User: The target is a LysR family transcriptional regulator from Roseobacteraceae, possibly just one domain of it. How does this minibinder sit on it?

Target: MDITLIKTFIEVANTGSFVAARDRLFVTQSAISLRIQRLEGSLGHQLFTRSKAGAVLTAEGQQFEPYALSLLKVWEEARQKIQFLMAMSVRLASAHNIRSGRVWGFAGSMPYRSRCRN

Starting binder: SKPTLEDVSAVFTKAEVEDMFNEAESAAKDLEKLLKIYENLPDASPEQYEEILELRNLAKQLMYQFSYYLDLFEEAEQ

The two are predicted to dock like this:
Amino acid sequence: MDITLIKTFIEVANTGSFVAARDRLFVTQSAISLRIQRLEGSLGHQLFTRSKAGAVLTAEGQQFEPYALSLLKVWEEARQKIQFLMAMSVRLASAHNIRSGRVWGFAGSMPYRSRCRN
Amino acid sequence: SKPTLEDVSAVFTKAEVEDMFNEAESAAKDLEKLLKIYENLPDASPEQYEEILELRNLAKQLMYQFSYYLDLFEEAEQ
Repeated sequence: MDITLIKTFIEVANTGSFVAARDRLFVTQSAISLRIQRLEGSLGHQLFTRSKAGAVLTAEGQQFEPYALSLLKVWEEARQKIQFLMAMSVRLASAHNIRSGRVWGFAGSMPYRSRCRN
Repeated sequence: SKPTLEDVSAVFTKAEVEDMFNEAESAAKDLEKLLKIYENLPDASPEQYEEILELRNLAKQLMYQFSYYLDLFEEAEQ
């Protein structure tokens, strides 16, 4: 289970529609369906009732939704805090280099994951 | 070469550094909780686990860095 599956689940739950979730996430409908199938397989439960009218949460989907929201919130907030703190650290390193005449400070090559959507 | 108090205080107040330390500590603690969740998942993505781990380690590095800056302020107050 990864954050991409969690985000996809939340978008389908919020919109009630695989098509609307596809449009909001800028992926194919087959990608949305595959992600939901992978999440359901990982949990051992169906999370949606799939129909021509749209997507409706099962009882298991309703139980999972607050957990999924909490997971996503924790991840996104931590990532945003770190991005901000990295920027502040770079600002300090730049000030130190100017004042001391030194070439480099904190984070010229520090890796930061950019593959998470939104 | 480590920043001096003069370097740090030119950019940030002590209170701002305290807030940044607390935010780094909070991020590290939250990411440690996510790591424990992912360690117990039978179908956890190895790439996602590594991403959480990298961010947790970065948060801890920032925590230690800001702790060093706080020490500079505290030494000057003594």

Model: Its second and third helices lie along a target helix, covering Trp75, Ile82 and Leu85. Its first helix reaches target Leu92, His96 and Arg99, while the loop between the second and third meets the target's N-terminus. Every structure and outcome here is a computed prediction, unchecked by experiment.

User: Take a variant with tyrosines in place of binder Phe12 and Asp43, and lysine in place of Tyr69. Phe12 rests on target Met88, Arg91 and Leu92, Asp43 pairs backbones with Met1, and Tyr69 touches Leu92. What's the binding verdict?

Model: Unfavorable: weaker predicted binding. Tyr12 hydrogen-bonds to the target's Met88 backbone and Lys69 still touches Leu92, but Tyr43 leaves Met1 for Ser42 and Leu43. Loosening the hold on the target's N-terminus may matter, though no swap is isolated.

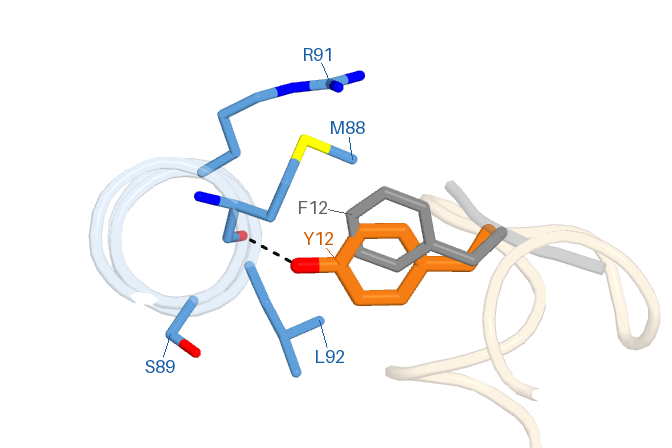
Tyrosine in place of Phe12 near Met88 and Leu92, with the old side chain gray, the new one orange and target residues blue. Here and below, any dashes link polar atoms that lie close in one sampled model; the text counts only contacts that most of the models share.

User: Tell me if tryptophan in place of Ala24, arginine in place of Ile37 and aspartate in place of Glu51 compromise binding. Ala24 grazes target Leu85, Ile37 grazes Tyr67, and Glu51 lies against Trp75.

Model: Yes, predicted binding is severely compromised. The variant has no reliable placement on the target, so contacts can't identify the cause.

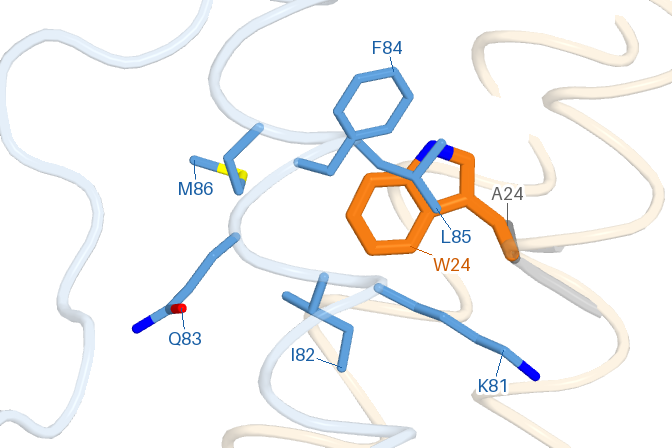
Tryptophan in place of Ala24, overlaid on the earlier design's pose near target Lys81 through Met86.

User: Pro3 skims target His96, and Leu34 sits against Leu71, Val74 and Trp75. Do threonine in place of Pro3 and valine in place of Leu34 make the binder less effective?

Model: Yes, it is predicted to bind less well. Thr3 stays peripheral, while Val34 no longer reaches target Trp75. The shorter side chain may leave that hydrophobic patch underfilled.

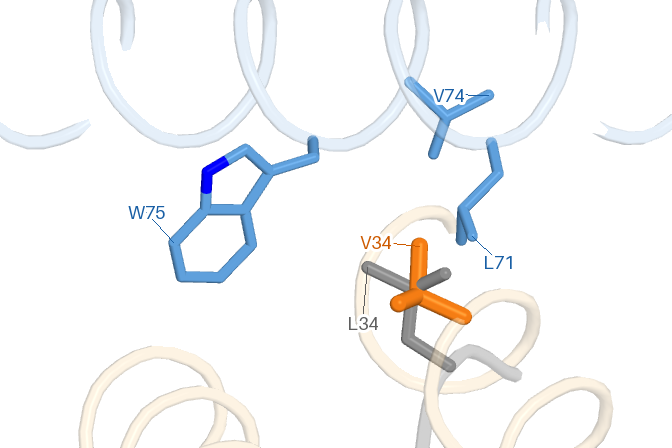
Valine in place of Leu34, beside target Leu71, Val74 and Trp75.

User: Do arginine in place of Asp7, asparagine in place of Glu51 and phenylalanine in place of Tyr69 improve complementarity? Asp7 hydrogen-bonds to target His96 and forms a salt bridge with Arg99; the others touch Trp75 and Leu92, respectively.

Model: No, predicted binding worsens. Arg7 merely leans on target His96, Asn51 hardly reaches Trp75, and Phe69 keeps Leu92. Several contacts fade together, leaving the cause open.

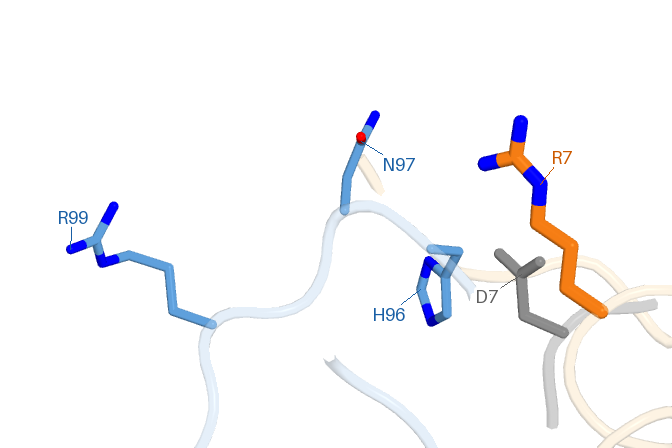
Arginine in place of Asp7, near target His96 and Arg99.

User: Gln48 nestles against target Asp2 and Ile3, hydrogen-bonding to the Ile3 backbone. What's the verdict on leucine in place of Gln48?

Model: Unfavorable: binding is predicted to weaken. Leucine touches target Met1, Asp2 and Ile3 but cannot make that hydrogen bond, and binder Leu31 and Leu34 slip off Trp75. The glutamine's amide probably helps position this end of the binder.

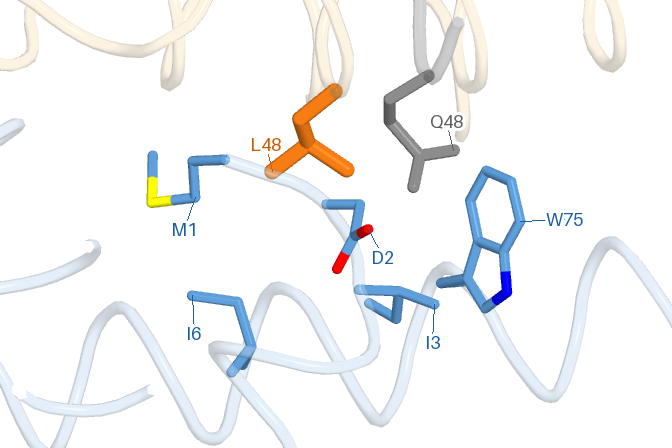
Leucine in place of Gln48, by target Met1, Asp2 and Ile3.

User: Met63 has no lasting contact with the target. Tell me if lysine in place of Met63 compromises binding.

Model: It doesn't; it strengthens predicted binding, and this becomes the working design. Lys63 also stays clear of the target, so contacts don't explain the gain. Perhaps a charged side chain suits a position outside the interface.

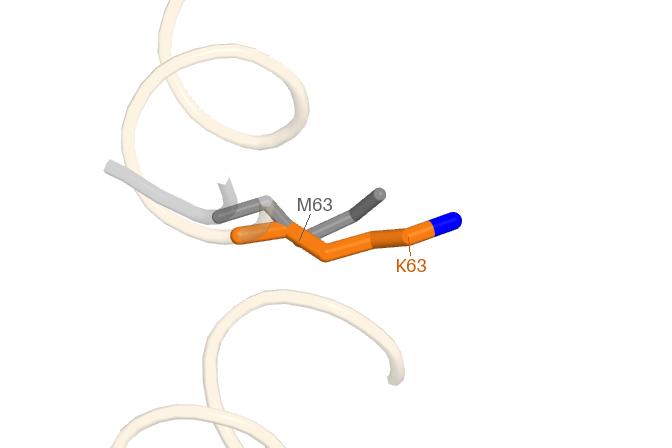
Lysine in place of Met63, with no target residue near enough to draw.

User: Do phenylalanine in place of Met20 and alanine in place of Leu35 make it less effective? Met20 lies on target Leu85 and Met88, while Leu35 has no regular partner there.

Model: No, more effective by prediction, and both swaps join the working design. Phe20 keeps those contacts and adds target Phe84. A broad ring plausibly covers this greasy patch better, though Ala35, still out of contact, could contribute indirectly.

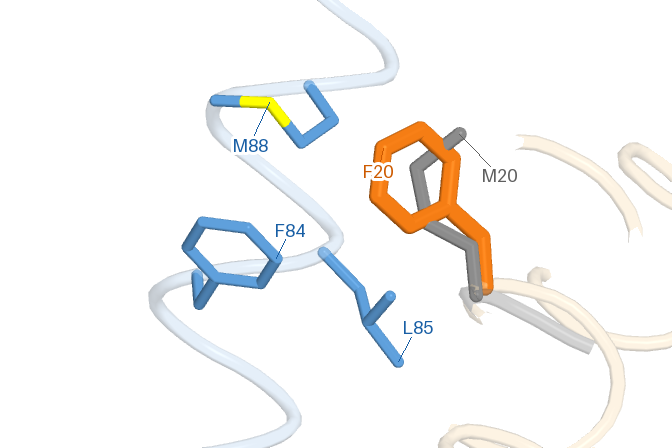
Phenylalanine in place of Met20, by target Phe84, Leu85 and Met88.

User: Glu23 rests against target Lys81 and Leu85. Does isoleucine in place of Glu23 improve complementarity?

Model: No, predicted binding is about unchanged, so Glu23 stays. Isoleucine adds target Phe84, but binder Phe12 loses Leu92 and Phe66 loses Ser89, perhaps offsetting it.

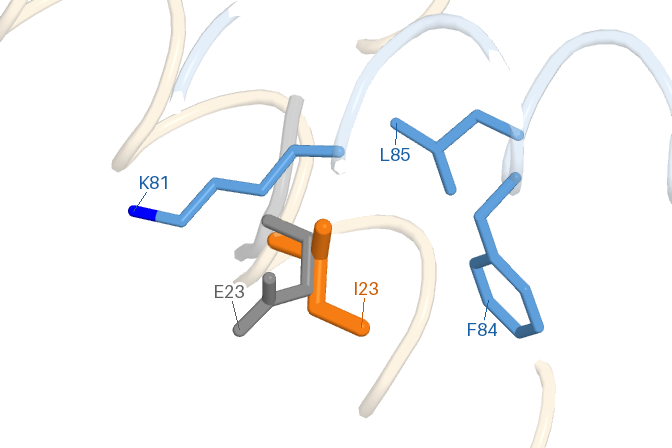
Isoleucine in place of Glu23, near target Lys81, Phe84 and Leu85.

User: What's the verdict on tyrosine in place of Phe12, phenylalanine in place of Tyr38 and glutamate in place of Gln65? Phe12 touches target Met88, Arg91 and Leu92; Tyr38 now hydrogen-bonds to the Met1 backbone, and Gln65 to Ser89.

Model: Favorable: stronger predicted binding, so the working design takes all three. Tyr12 gives up target Arg91 and Leu92 but hydrogen-bonds to the Met88 backbone. Phe38 settles against Met1, Asp2 and Ile3, and Glu65 keeps the Ser89 bond. Snugger N-terminal packing may help, but the credit can't be divided, and Tyr12 also appeared in a losing variant.

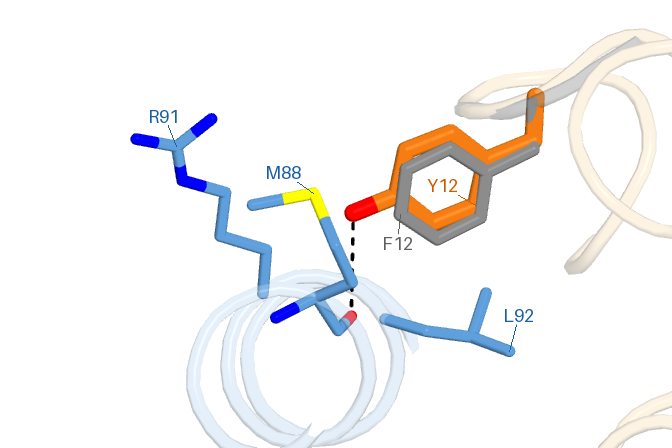
Tyrosine in place of Phe12, beside target Met88, Arg91 and Leu92.

User: Tell me if glycine in place of Lys2, valine in place of Ile37 and methionine in place of Leu58 compromise binding. Lys2 touches target Trp104, Ile37 touches Leu71, and Leu58 sits among Ile82, Met86, Phe106, Met110 and Tyr112.

Model: No, predicted binding is intact, though no better, so none is kept. Gly2 only brushes target Trp104, Val37 retains Leu71, and Met58 holds just Met86 and Phe106. These positions seem to tolerate thinner packing.

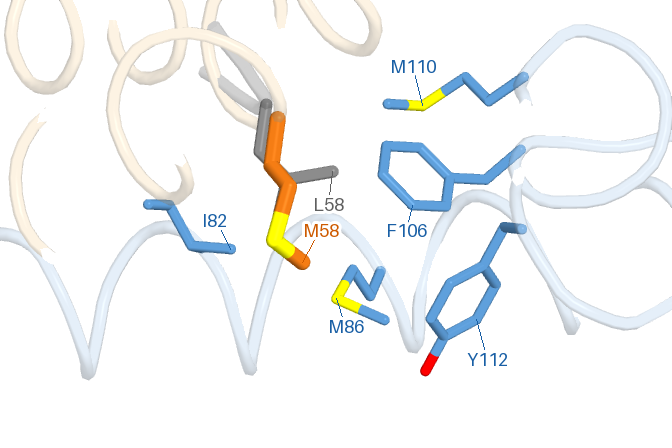
Methionine in place of Leu58, near target Ile82, Met86 and Phe106.

User: Asp7 still bonds with target His96 and Arg99. Does arginine in place of Asp7, on its own, make the binder less effective?

Model: No; it is predicted to be about equally effective, and Asp7 stays. Arginine touches target His96 without the hydrogen bond or salt bridge. Those look dispensable, suggesting that the earlier loss with Arg7 involved its companion swaps.

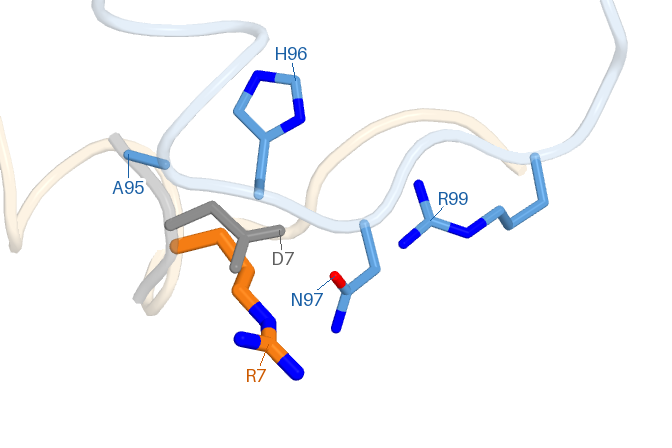
Arginine in place of Asp7, beside target His96 and Arg99.

User: Leu31 contacts target Trp75 and Ala78, and Leu55 contacts Trp75, Arg79, Ile82 and Tyr112. Do phenylalanines in place of both improve complementarity?

Model: No, predicted binding holds level, and the leucines remain. Phe31 additionally reaches target Arg79 and Ile82, while Phe55 keeps the same partners. The rings apparently fit, but leucine may already cover this surface adequately.

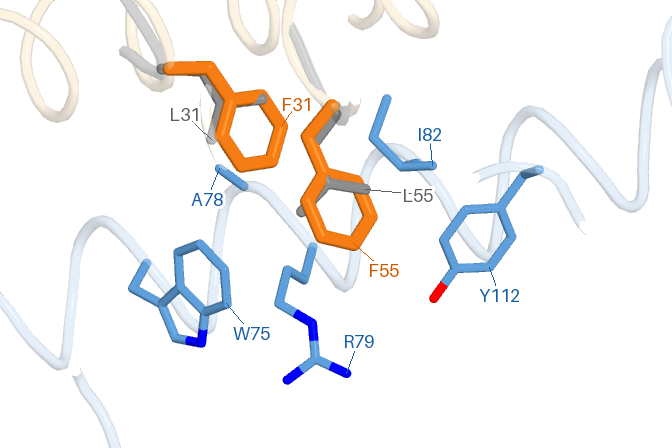
Phenylalanines in place of Leu31 and Leu55, around target Trp75, Arg79 and Ile82.

User: What's the verdict on serines in place of Pro42 and Glu51, with tryptophan in place of Glu47? Pro42 skims target Met1 and Ser42, and Glu47 skims Arg115. Glu51 lies against Trp75 and Arg115, hydrogen-bonding to Tyr112 and the Arg115 backbone.

Model: Very unfavorable: much weaker predicted binding. Binder Ser42 stays marginal, and Ser51 loses steady contact altogether. Trp47 lands on target Met1, while binder Asp43 and Ser45 lose their backbone bonds to it. Uncovering Trp75 or dislodging the target's N-terminus could each be costly.

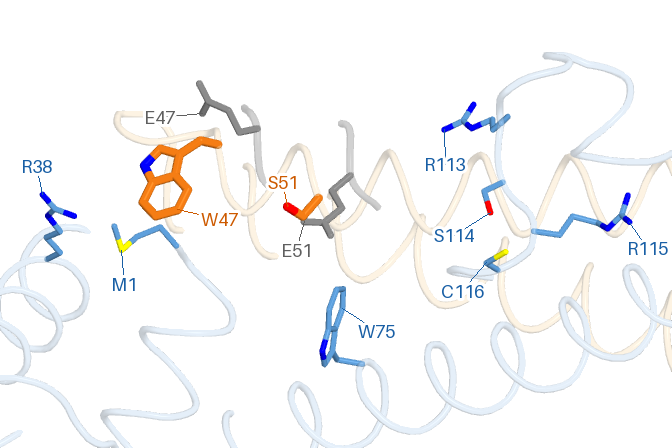
Serine in place of Glu51 and tryptophan in place of Glu47, near target Met1, Trp75 and Arg115.

User: Ala10 makes no consistent target contact. Tell me if valine in place of Ala10 compromises binding.

Model: No, predicted binding stays much the same, and the swap is dropped. Valine finds no steady partner either. Binder Glu51 and Glu54 lose touch with target Arg115, hinting that those contacts matter little.

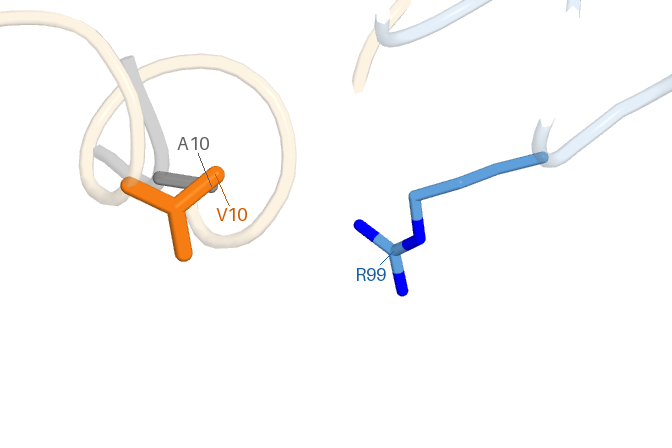
Valine in place of Ala10, with target Arg99.

User: Do glycine in place of Ser26, arginine in place of Glu47 and methionine in place of Ala59 make it less effective? Ser26 hydrogen-bonds to target Lys81, Glu47 grazes Arg115, and Ala59 sits against Ile82.

Model: Yes, far less effective by prediction. Gly26 loses its bond and Arg47 has no stable partner. Met59 still meets target Ile82, but binder Phe20 comes off Leu85 and Glu23 off Lys81. Methionine may crowd the interface, or glycine may loosen the binder's helix.

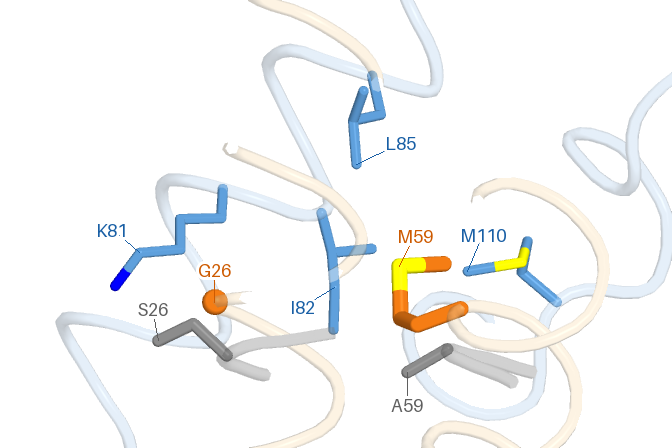
Methionine in place of Ala59 and glycine in place of Ser26, near target Lys81, Ile82 and Leu85.

User: Does tryptophan in place of Ala59, the residue against target Ile82, improve complementarity?

Model: No, predicted binding worsens sharply. Tryptophan touches target Ala78, Lys81, Ile82 and Leu85 and hydrogen-bonds to the Ala78 backbone. Yet binder Glu23 and Ser26 lose Lys81, and Phe20 loses Phe84. The bulk probably wedges the binder's second helix away, which would also fit the methionine result.

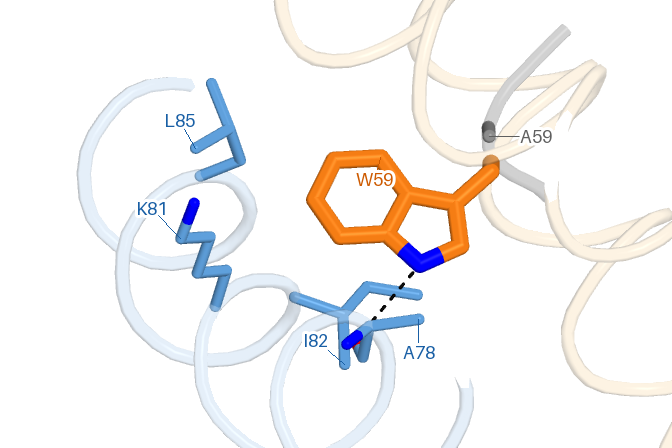
Tryptophan in place of Ala59, among target Ala78, Lys81, Ile82 and Leu85.

User: What's the verdict on glutamate in place of Asp7, the partner of target His96 and Arg99?

Model: Indifferent: no real predicted change, so aspartate remains. Glutamate keeps the hydrogen bond to target His96 and rests on Arg99 without the salt bridge, again suggesting a permissive position.

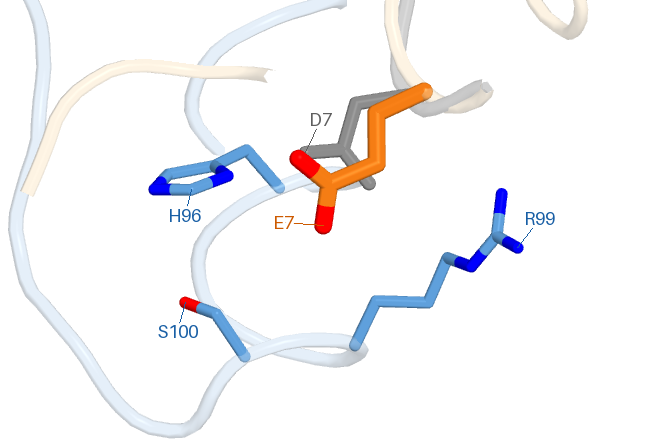
Glutamate in place of Asp7, near target His96 and Arg99.

User: Pro42 skims target Met1 and Ser42, while Tyr69 touches Leu92 and hydrogen-bonds to Trp104. Tell me if aspartate in place of Pro42 and isoleucine in place of Tyr69 compromise binding.

Model: No, predicted binding is essentially intact, and neither is adopted. Asp42 has no steady contact, and Ile69 keeps target Leu92 without the Trp104 bond. Hydrophobic contact may be enough there.

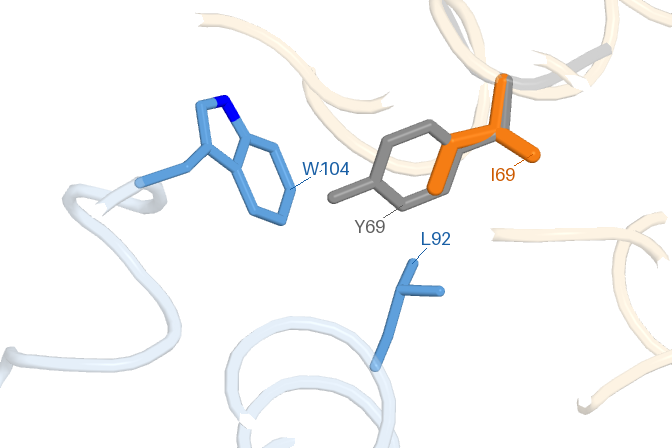
Isoleucine in place of Tyr69, near target Leu92 and Trp104.

User: Do tryptophan in place of Ala10, glutamine in place of Glu23 and phenylalanine in place of Leu58 make it less effective? Ala10 has no steady partner, Glu23 touches target Lys81 and Leu85, and Leu58 touches Ile82, Met86, Phe106, Met110 and Tyr112.

Model: No; predicted binding is about equal, so the working design stands. Trp10 reaches target Ala95 and Arg99, Gln23 trades Lys81 for Phe84, and Phe58 keeps only Ile82 and Met86. Gains and losses may cancel.

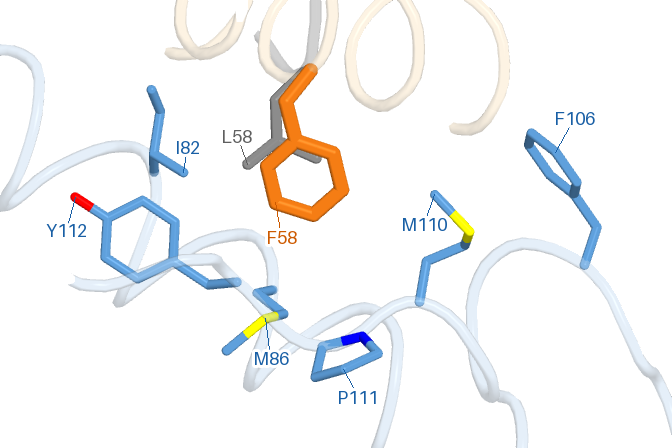
Phenylalanine in place of Leu58, near target Ile82, Met86 and Phe106.

User: Which design comes out best?

Model: The one carrying Tyr12, Phe20, Ala35, Phe38, Lys63 and Glu65. It is predicted to bind far better than the start, with a confidently modelled interface.

Its sequence: SKPTLEDVSAVYTKAEVEDFFNEAESAAKDLEKLAKIFENLPDASPEQYEEILELRNLAKQLKYEFSYYLDLFEEAEQ

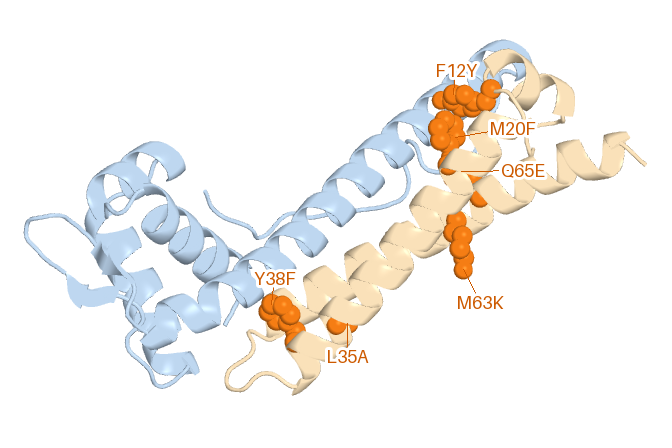
The final complex, with the target pale blue, the binder pale orange and side chains that differ from the start as orange spheres.

User: What does this target want from a binder?

Model: The predictions favor hydrophobic cover along the target helix from Leu71 to Leu92. That means leucine or phenylalanine at binder positions 31 and 55, leucine's reach at 34 near target Trp75, and a sizeable nonpolar residue at 58 against Met86. Binder position 59, facing Ile82, seems to need something as small as alanine.

At the target's N-terminus, they favor binder Gln48's hydrogen bond and the backbone bonds from Asp43 and Ser45. Lys63 helps outside the interface. Phe20, Phe38, Tyr12 and Glu65 accompany predicted gains, but only in combinations. Binder positions 7, 10 and 23 look tolerant.

The predictions argue against bulk at binder position 59 and leucine at 48. Shortening Glu51 beside target Trp75 also looks risky: every variant that does so fares worse, though always alongside other swaps.